# Designing a minibinder against an OGFr domain protein

The target is an opioid growth factor receptor (OGFr) conserved domain-containing protein from Pseudomonadota.

Target sequence: MNRLLAFYSGSHPDDRGRLLADIVRQDDPWLEVTHDYIQWLFPLRETSRVVPSAPVIDREVVAAFRGDDLLQSHLRASFLRMLAFFGLSRRNGAIVKGSNWAERKHNWFTQGTHNNLRITRILKSLSTLGLRQDAEDFLACLEELRDSERDCGIDEIAYRYWRFALQVDGHAEEPVKGPRL

Starting binder: MTLEEATEKVFPKDSPDYDELLKKVEEIKNAGLSKAEIRRELLKLQYEFEIEDKEQYEEFVEVIK

Here is the predicted structure of the unmutated complex.
């Protein structure tokens, strides 16, 4: 069985012995300080340079996710957990500030954090695996926050990567290079 | 901390990625850039090398500035 499909079905652990549910139920401090789960929750077509053993998306994985409501529901649950980690939530068809926004924004809504990279990965993975509307809703929220929040410290380079993540054709079989900087 | 020590936290010294990252950080350090330019160049490296560990990224920022 494909390692990624086995993990996302909930039946098989990642390389650290963690099931999907084990990761999704972790608290915010754990999600912040742990750096080897995000490649399993939001896989990409390209290999991670720092966690190269994490599985990647291939044609079989794309077909399985796009054809299986359970896999899509598990991916969406992972996404919603990360939204809460960022202080966001889904409400009335949009992604908006959650009740924890004032606390959580200090963690990621600033310049030069690893969370900018996690967001790029999330956007790419959602789009590739058939949840493009969720990715579009997330990017719309990120753009709105930039316009409305006086203390946004996020560099334009991060926003260029986030926008580029949604320009990638979800049917492409090869990794796509990042935006022109 | 030295650039070599910061780089080793990201990749083992026997990795070709260690050599590549170290070389690029040294180029940034030696380029005579402003503080703002250095931060932008390091952010590009963060994306290129997927430096997701916040401590690892911040150590590069501290070593150079």
């Amino acid at each position: 069985m494909n390692r990624l499909l086995a993990f996302y079905s909930g039946s098989h652990p990642d390389d650290r012995g963690r099931l999907l549910a084990d990761i999704v139920r972790q608290d915010d401090p754990w999600l912040e300080v742990t750096h080897d789960y995000i490649q399993w929750l939001f896989p990409l077509r390209e290999t991670s340079r720092v966690v190269p053993s994490a599985p990647v998306i291939d044609r079989e994985v794309v077909a399985a996710f796009r054809g299986d409501d359970l896999l899509q529901s598990h991916l969406r649950a992972s996404f919603l957990r990360m939204l809460a980690f960022f202080g966001l939530s889904r409400r009335n068809g949009a992604i908006v500030k959650g009740s924890n926004w004032a606390e959580r924004k200090h963690n990621w809504f600033t310049q030069g954090t690893h969370n900018n990279l996690r967001i790029t990965r999330i956007l790419k993975s959602l789009s590739t695996l058939g949840l493009r509307q969720d990715a579009e809703d997330f990017l719309a929220c990120l753009e709105e926050l930039r316009d409305s929040e006086r203390d946004c410290g996020i560099d334009e380079i991060a926003y260029r990567y986030w926008r580029f993540a949604l320009q990638v054709d979800g049917h492409a079989e090869e990794p796509v290079k990042g935006p022109r900087l | 901390m030295t650039l070599e020590e910061a780089t080793e936290k990201v990749f083992p010294k026997d990795s070709p990625d260690y050599d590549e990252l170290l070389k690029k950080v040294e180029e940034i350090k030696n380029a005579g850039l402003s503080k703002a330019e250095i931060r932008r160049e390091l952010l590009k490296l963060q994306y290129e090398f997927e430096i997701e560990d916040k401590e690892q990224y911040e150590e590069f920022v501290e070593v150079i500035k």

Every structure and outcome here is a computational prediction, untested by experiment.

## Around the target's Arg49 and Leu117

Problem: The binder's loop residue Glu50 hydrogen-bonds to the target's Ser48 and Arg49 backbone. What does Glu50Pro do to binding?

Solution: Predicted binding falls relative to the parent, the best design so far, and the variant cannot be placed reliably. Proline probably costs those hydrogen bonds and constrains the loop.

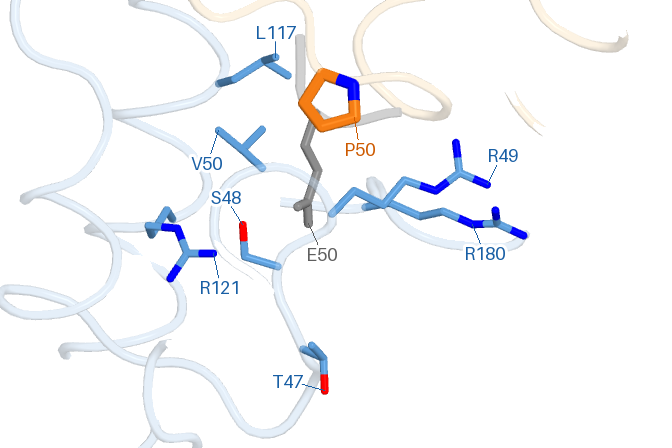
Glu50Pro near the target's Ser48, Arg49 and Arg121, with the old side chain gray, the new one orange and target residues blue. Only one of the repeated predictions is pictured each time, with dashes for its possible hydrogen bonds; the text follows the consensus of the predictions, so the two can differ.

Problem: The binder's loop residue Phe11 rests against the target's Arg49 and Val50. Would we regret ordering Phe11Tyr?

Solution: Probably; predicted binding worsens, and the docking is uncertain. The added hydroxyl may fit poorly here.

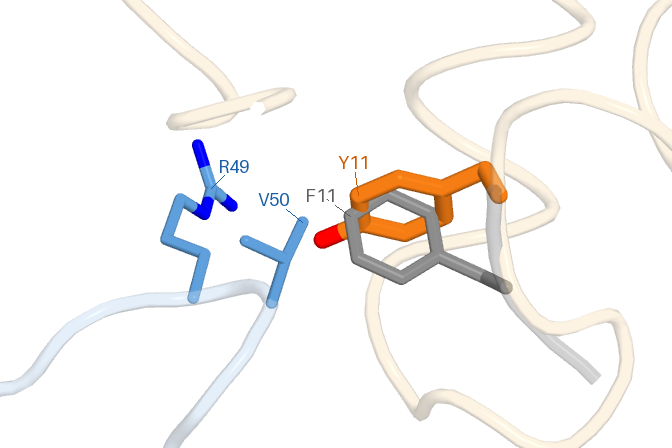
Phe11Tyr, overlaid on the parent's pose, beside the target's Arg49 and Val50.

Problem: The binder's Phe49, in helix 3, touches the target's Arg49, while its Lys54, in helix 4, touches the target's His114. What is the verdict on Phe49Asp with Lys54Ser?

Solution: Unfavourable, with weaker predicted binding and no dependable placement. Either shorter side chain could give up useful packing.

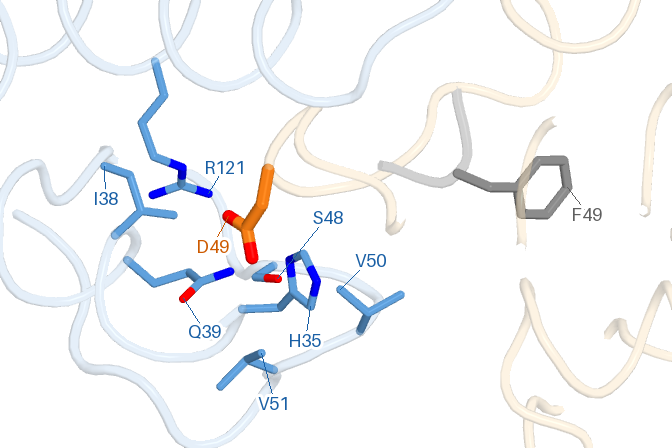
Phe49Asp, overlaid on the parent's pose, near the target's Gln39, Ser48 and Val50.

Problem: Does Phe11Val, replacing the ring against the target's Arg49 and Val50, strengthen the binder's hold?

Solution: No, modelled binding weakens, and the pose is unresolved. Since tyrosine also loses, this position seems to prefer a large, wholly nonpolar side chain.

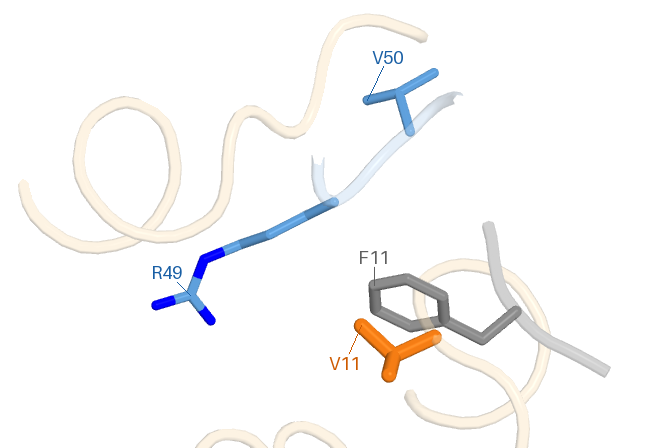
Phe11Val beside the target's Arg49 and Val50.

Problem: Tyr47, in binder helix 3, lies against the target's Leu117, Ala158 and Tyr161; the binder's loop residue Ile51 grazes the target's His114 and Leu117. Tyr47Glu with Ile51Thr would impair recognition. True?

Solution: True, recognition is predicted to suffer, with no clear binding mode. A charge on that hydrophobic patch is a plausible cause, though the substitutions are not tested separately.

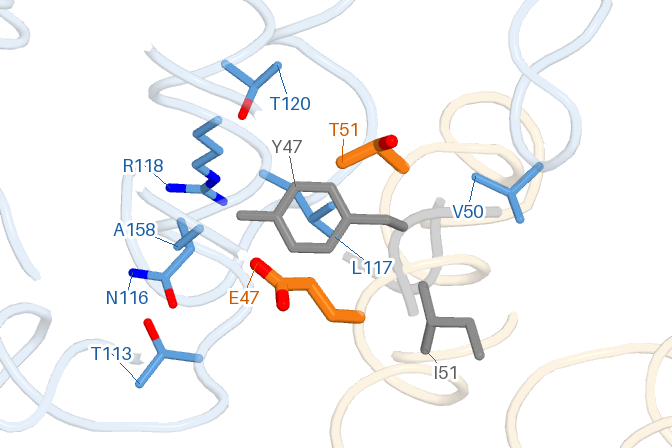
Tyr47Glu and Ile51Thr, overlaid on the parent's pose, near the target's Leu117, Thr120 and Ala158.

Problem: Asp17, in binder helix 2, forms a salt bridge with the target's Arg49. How would you summarise the effect of Asp17Gln?

Solution: Reduced predicted binding, with an uncertain placement. Neutral glutamine cannot keep the salt bridge, which likely matters.

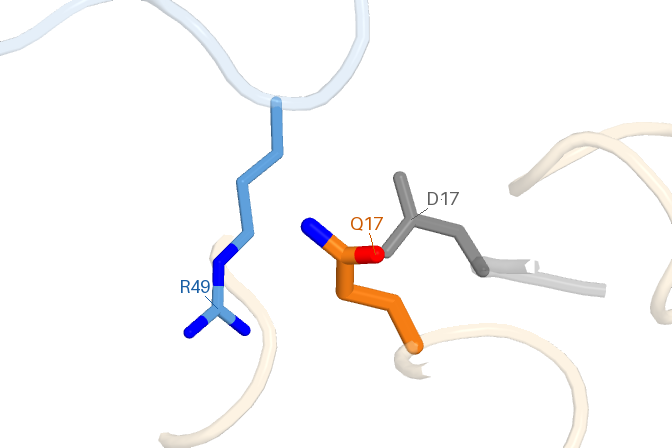
Asp17Gln beside the target's Arg49.

Problem: Glu48, in binder helix 3, hydrogen-bonds through its backbone to the target's Arg49. Is Glu48Val an order we would regret?

Solution: Probably; computed binding declines, and no trustworthy pose emerges. A backbone contact alone does not explain this, but valine may suit the helix less well.

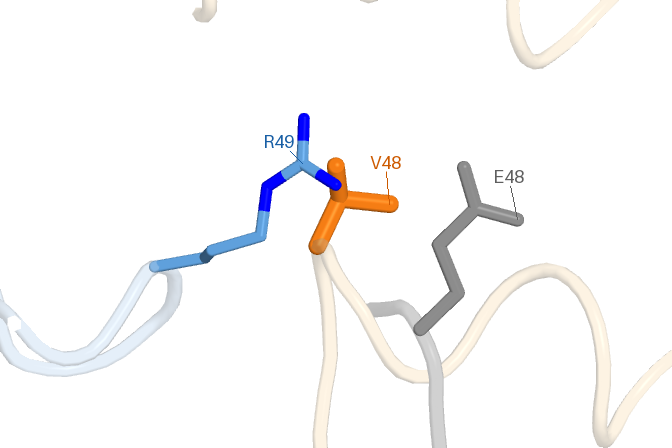
Glu48Val, overlaid on the parent's pose, beside the target's Arg49.

## Binder helix 3 and the loop after it

Problem: Arg40, in binder helix 3, leans on the target's Ile157. What is the verdict on Arg40Met?

Solution: Unfavourable: predicted binding weakens, and the binder's position is in doubt. Methionine could also pack against isoleucine, so that contact leaves the loss unexplained.

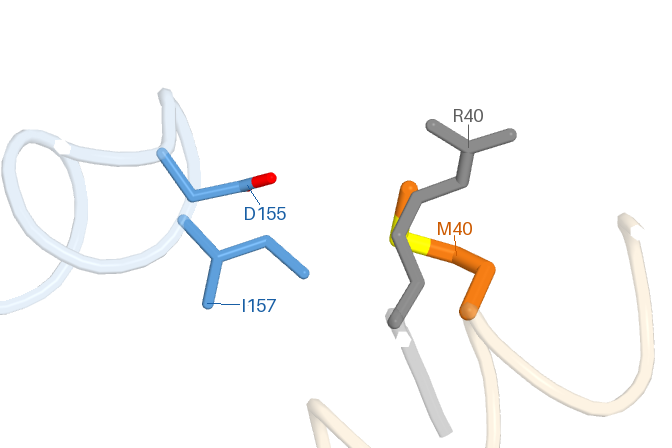
Arg40Met near the target's Asp155 and Ile157.

Problem: The binder's loop residue Glu52 touches the target's Leu117 and hydrogen-bonds to its Gln39 and, through the binder backbone, its His35. Does Glu52Lys tighten the hold?

Solution: No, modelled binding gets weaker, without a reliable pose. Lysine may be repelled by the target's nearby Arg121.

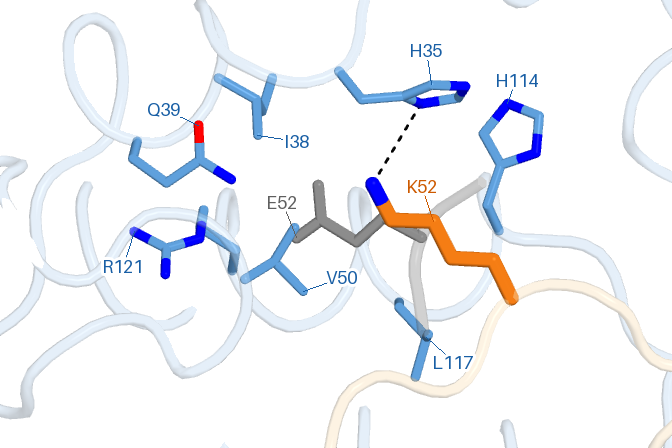
Glu52Lys near the target's His35, Gln39, Leu117 and Arg121.

Problem: Leu43, in binder helix 3, contacts the target's Asp155 and Ile157, and the binder's Glu52 retains the contacts just described. Leu43Tyr with Glu52Tyr would impair recognition. True?

Solution: Not true; predicted recognition improves greatly, and this variant becomes the parent. Tyr43 spreads across the target's Asn116, Leu117, Ile157, Ala158 and Tyr161. Tyr52 keeps the backbone bond, packs against the target's His35, Leu117 and Arg118, and hydrogen-bonds to its Arg121. The binder's Glu48 and Glu50 gain salt bridges to the target's Arg49 and Arg121, respectively. The rings probably fill space around the target's Leu117, but neither can take sole credit.

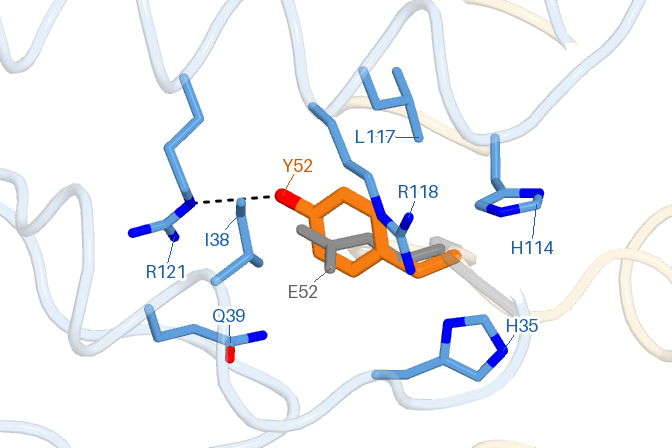
Glu52Tyr among the target's His35, Leu117, Arg118 and Arg121.

Problem: Gln46, in binder helix 3, sits against the target's Leu117. What is the binding consequence of Gln46Ser?

Solution: Greatly reduced binding is predicted, with no settled placement. Serine may be too polar for this spot, or may destabilise the helix.

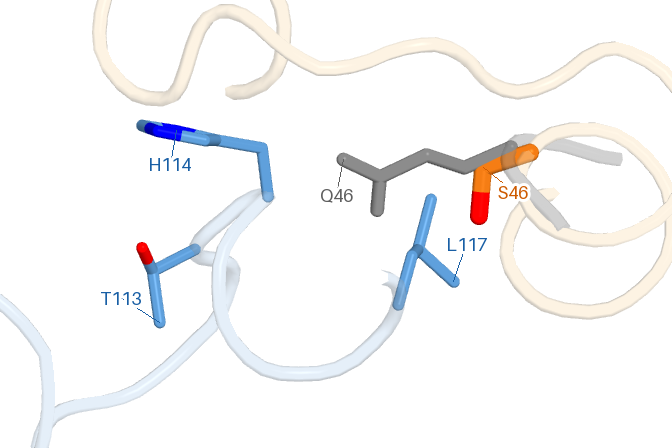
Gln46Ser near the target's Thr113, His114 and Leu117.

Problem: Would we regret ordering Gln46Ala, at that same contact with the target's Leu117?

Solution: No, predicted binding improves greatly, and Ala46 joins the parent. It only brushes the target's Leu117. The binder's Tyr52 trades its contacts with the target's His35 for packing on the target's Gln39 and Arg121, and the binder's Tyr57 reaches the target's Thr113. A small residue may let its neighbours settle, but serine is small too, so alanine's nonpolar, helix-favouring character probably matters.

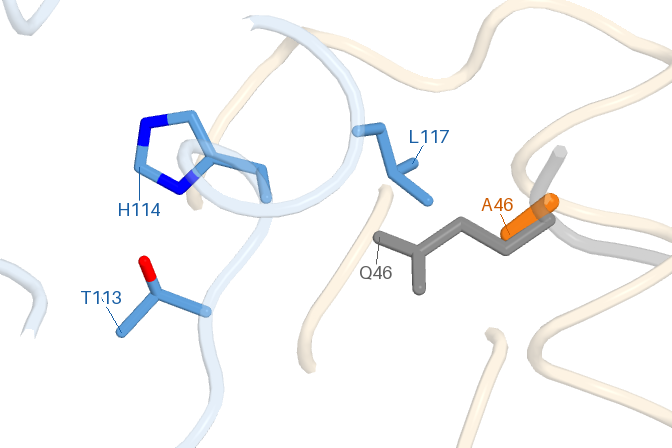
Gln46Ala near the target's Thr113, His114 and Leu117.

## Binder helix 4 and the adjoining loop

Problem: The binder's Lys54 lies against the target's His114. What is the verdict on Lys54Ser alone?

Solution: Strongly unfavourable, with much weaker predicted binding. Ser54 still touches that histidine, and both Ser54 and the binder's Tyr52 gain backbone hydrogen bonds to it. However, Tyr52 leaves the target's Gln39 and Arg121, and the binder's Tyr57 leaves the histidine. The new bonds apparently cannot repay the lost packing.

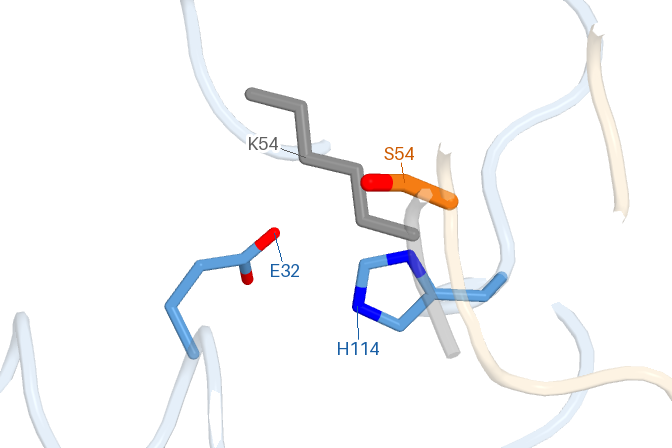
Lys54Ser beside the target's Glu32 and His114.

Problem: Tyr57, in binder helix 4, covers the target's Thr113, His114 and Leu117. Does Tyr57Leu strengthen the grip?

Solution: No, computed binding is far weaker, and the docking becomes unreliable. Leucine probably cannot span the surface that the ring covers.

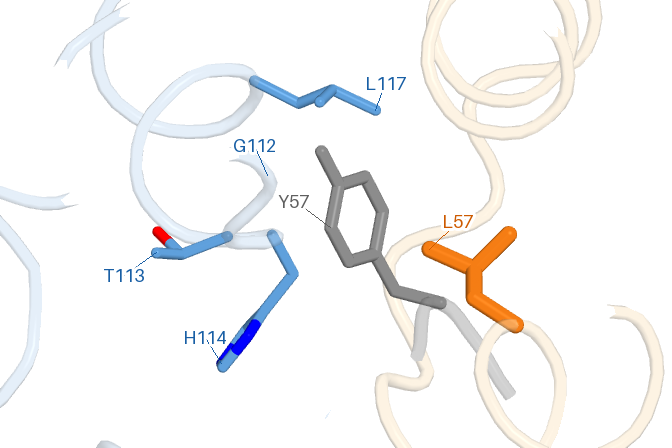
Tyr57Leu near the target's Gly112, Thr113, His114 and Leu117.

Problem: Lys35, in binder helix 3, has no lasting target contact, while the binder's Tyr52 touches the target's Ile38, Gln39, Leu117, Arg118 and Arg121. Lys35Asp with Tyr52Leu would impair recognition. True?

Solution: Not true; predicted recognition improves, and both substitutions carry forward. Asp35 makes no consistent contact either. Leu52 nestles against the target's Ile38, Leu117 and Arg118, with its own backbone hydrogen-bonded to that arginine. The binder's Val10 and Tyr47 reach the target's Val50 and Gly178, respectively, although its Glu48 loses the salt bridge and its Glu50 leaves the target's Ser48. Leucine may suit its nonpolar neighbours, but Asp35 could also contribute.

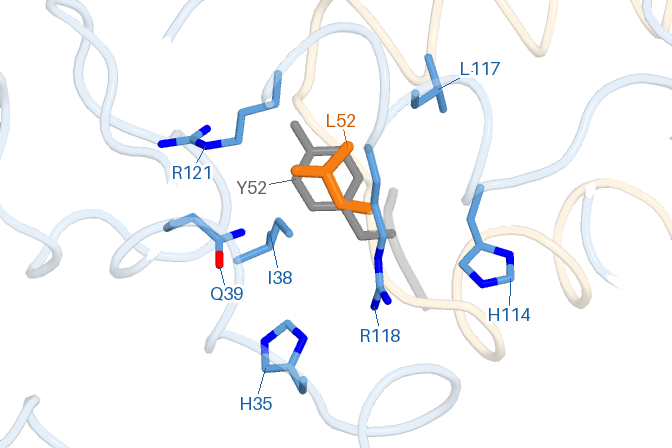
Tyr52Leu among the target's Ile38, Leu117 and Arg118.

Problem: The binder's Phe49 contacts the target's Arg49, and its loop residue Asp53 contacts the target's His35. How would you summarise Phe49Leu with Asp53Leu?

Solution: Sharply reduced predicted binding, although both leucines keep those contacts. The binder's Glu50 regains packing on the target's Ser48, and its Lys54 gains a backbone bond to the target's His114. Meanwhile, the binder's Val10 leaves the target's Val50, and its Leu52 loses the target's Ile38 and the backbone bond to Arg118. The cost seems to come from shifting neighbouring residues.

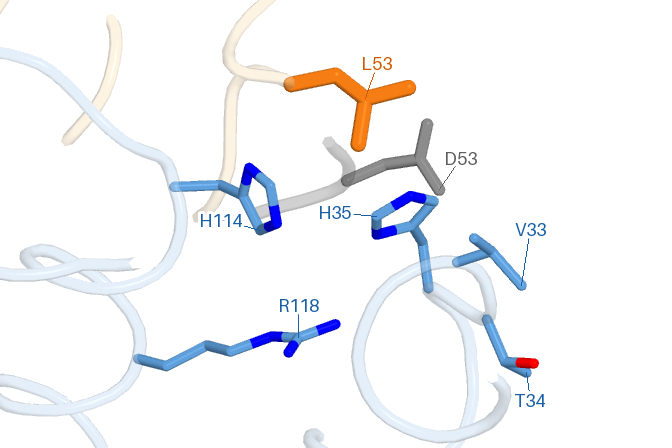
Asp53Leu near the target's Thr34, His35 and His114.

## The surface around the target's Ile157

Problem: The binder's Tyr43 now touches the target's Gly112, Asn116, Leu117, Ile157, Ala158 and Tyr161, and hydrogen-bonds to the Asn116 backbone. The binder's Lys54 contacts the target's His114 and forms a salt bridge with its Glu32. Would we regret ordering Tyr43Glu with Lys54Phe?

Solution: Probably; predicted binding gets far worse, with no credible pose. Losing the ring's packing, the salt bridge or both could be responsible.

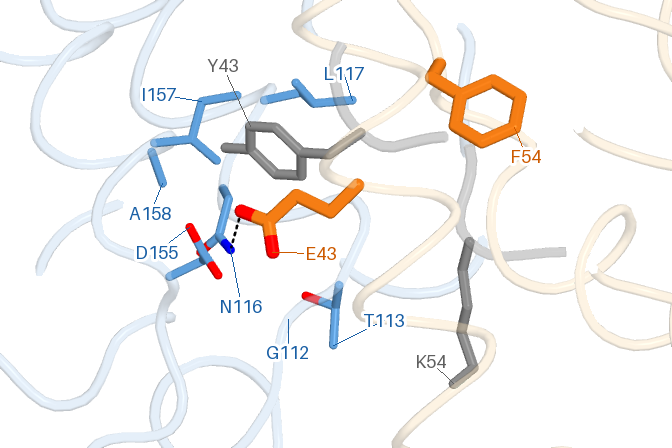
Tyr43Glu and Lys54Phe, with the target's Asn116, Leu117, Ile157 and Ala158.

Problem: The binder's Arg40 now forms a salt bridge with the target's Asp155, beside the patch covered by the binder's Tyr43. What is the verdict on Arg40Leu with Tyr43Lys?

Solution: Very unfavourable, with far weaker modelled binding. Both new residues touch the target's Ile157, and Lys43 takes over the salt bridge. The binder's Val10, Lys44 and Tyr47 lose the target's Val50, Tyr161 and Thr120, respectively. Relocating the charge pair apparently cannot replace broad packing, though neither substitution is isolated.

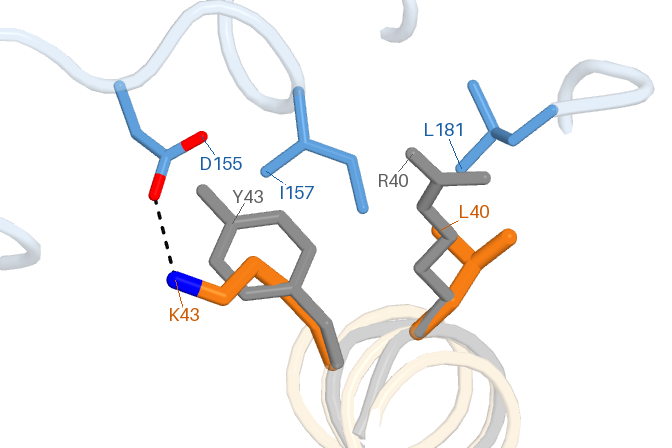
Arg40Leu and Tyr43Lys, with the parent overlaid on the variant's pose, near the target's Asp155, Ile157 and Leu181.

## The whole interface

The best design carries Lys35Asp, Leu43Tyr, Gln46Ala and Glu52Leu, and is predicted to bind far better than the start.

Final binder: MTLEEATEKVFPKDSPDYDELLKKVEEIKNAGLSDAEIRRELYKLAYEFEILDKEQYEEFVEVIK

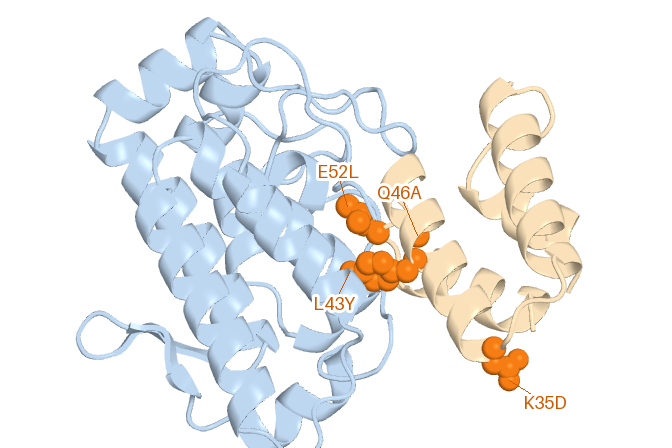
The final complex, with the target pale blue, the binder pale orange and side chains that differ from the start as orange spheres.

What does this target want? The predictions favour packing around its Leu117, supplied by tyrosines at binder positions 43, 47 and 57, leucine or tyrosine at 52, and a small, nonpolar alanine at 46. At the target's Arg49, they favour the binder's Phe11 and Phe49 alongside its acidic Asp17 and Glu20. The binder's Arg40, Glu50 and Lys54 complement the charges of the target's Asp155, Arg121 and Glu32, respectively.

On the binder, the predictions argue against serine at 46 or 54, valine at 48, proline at 50, lysine at 52, removing the charge at 17 or 40, tyrosine at 11, and smaller side chains at 11 or 57. Charges at 43 or 47 and leucines at 49 and 53 also look unfavourable, though that evidence comes only from paired substitutions.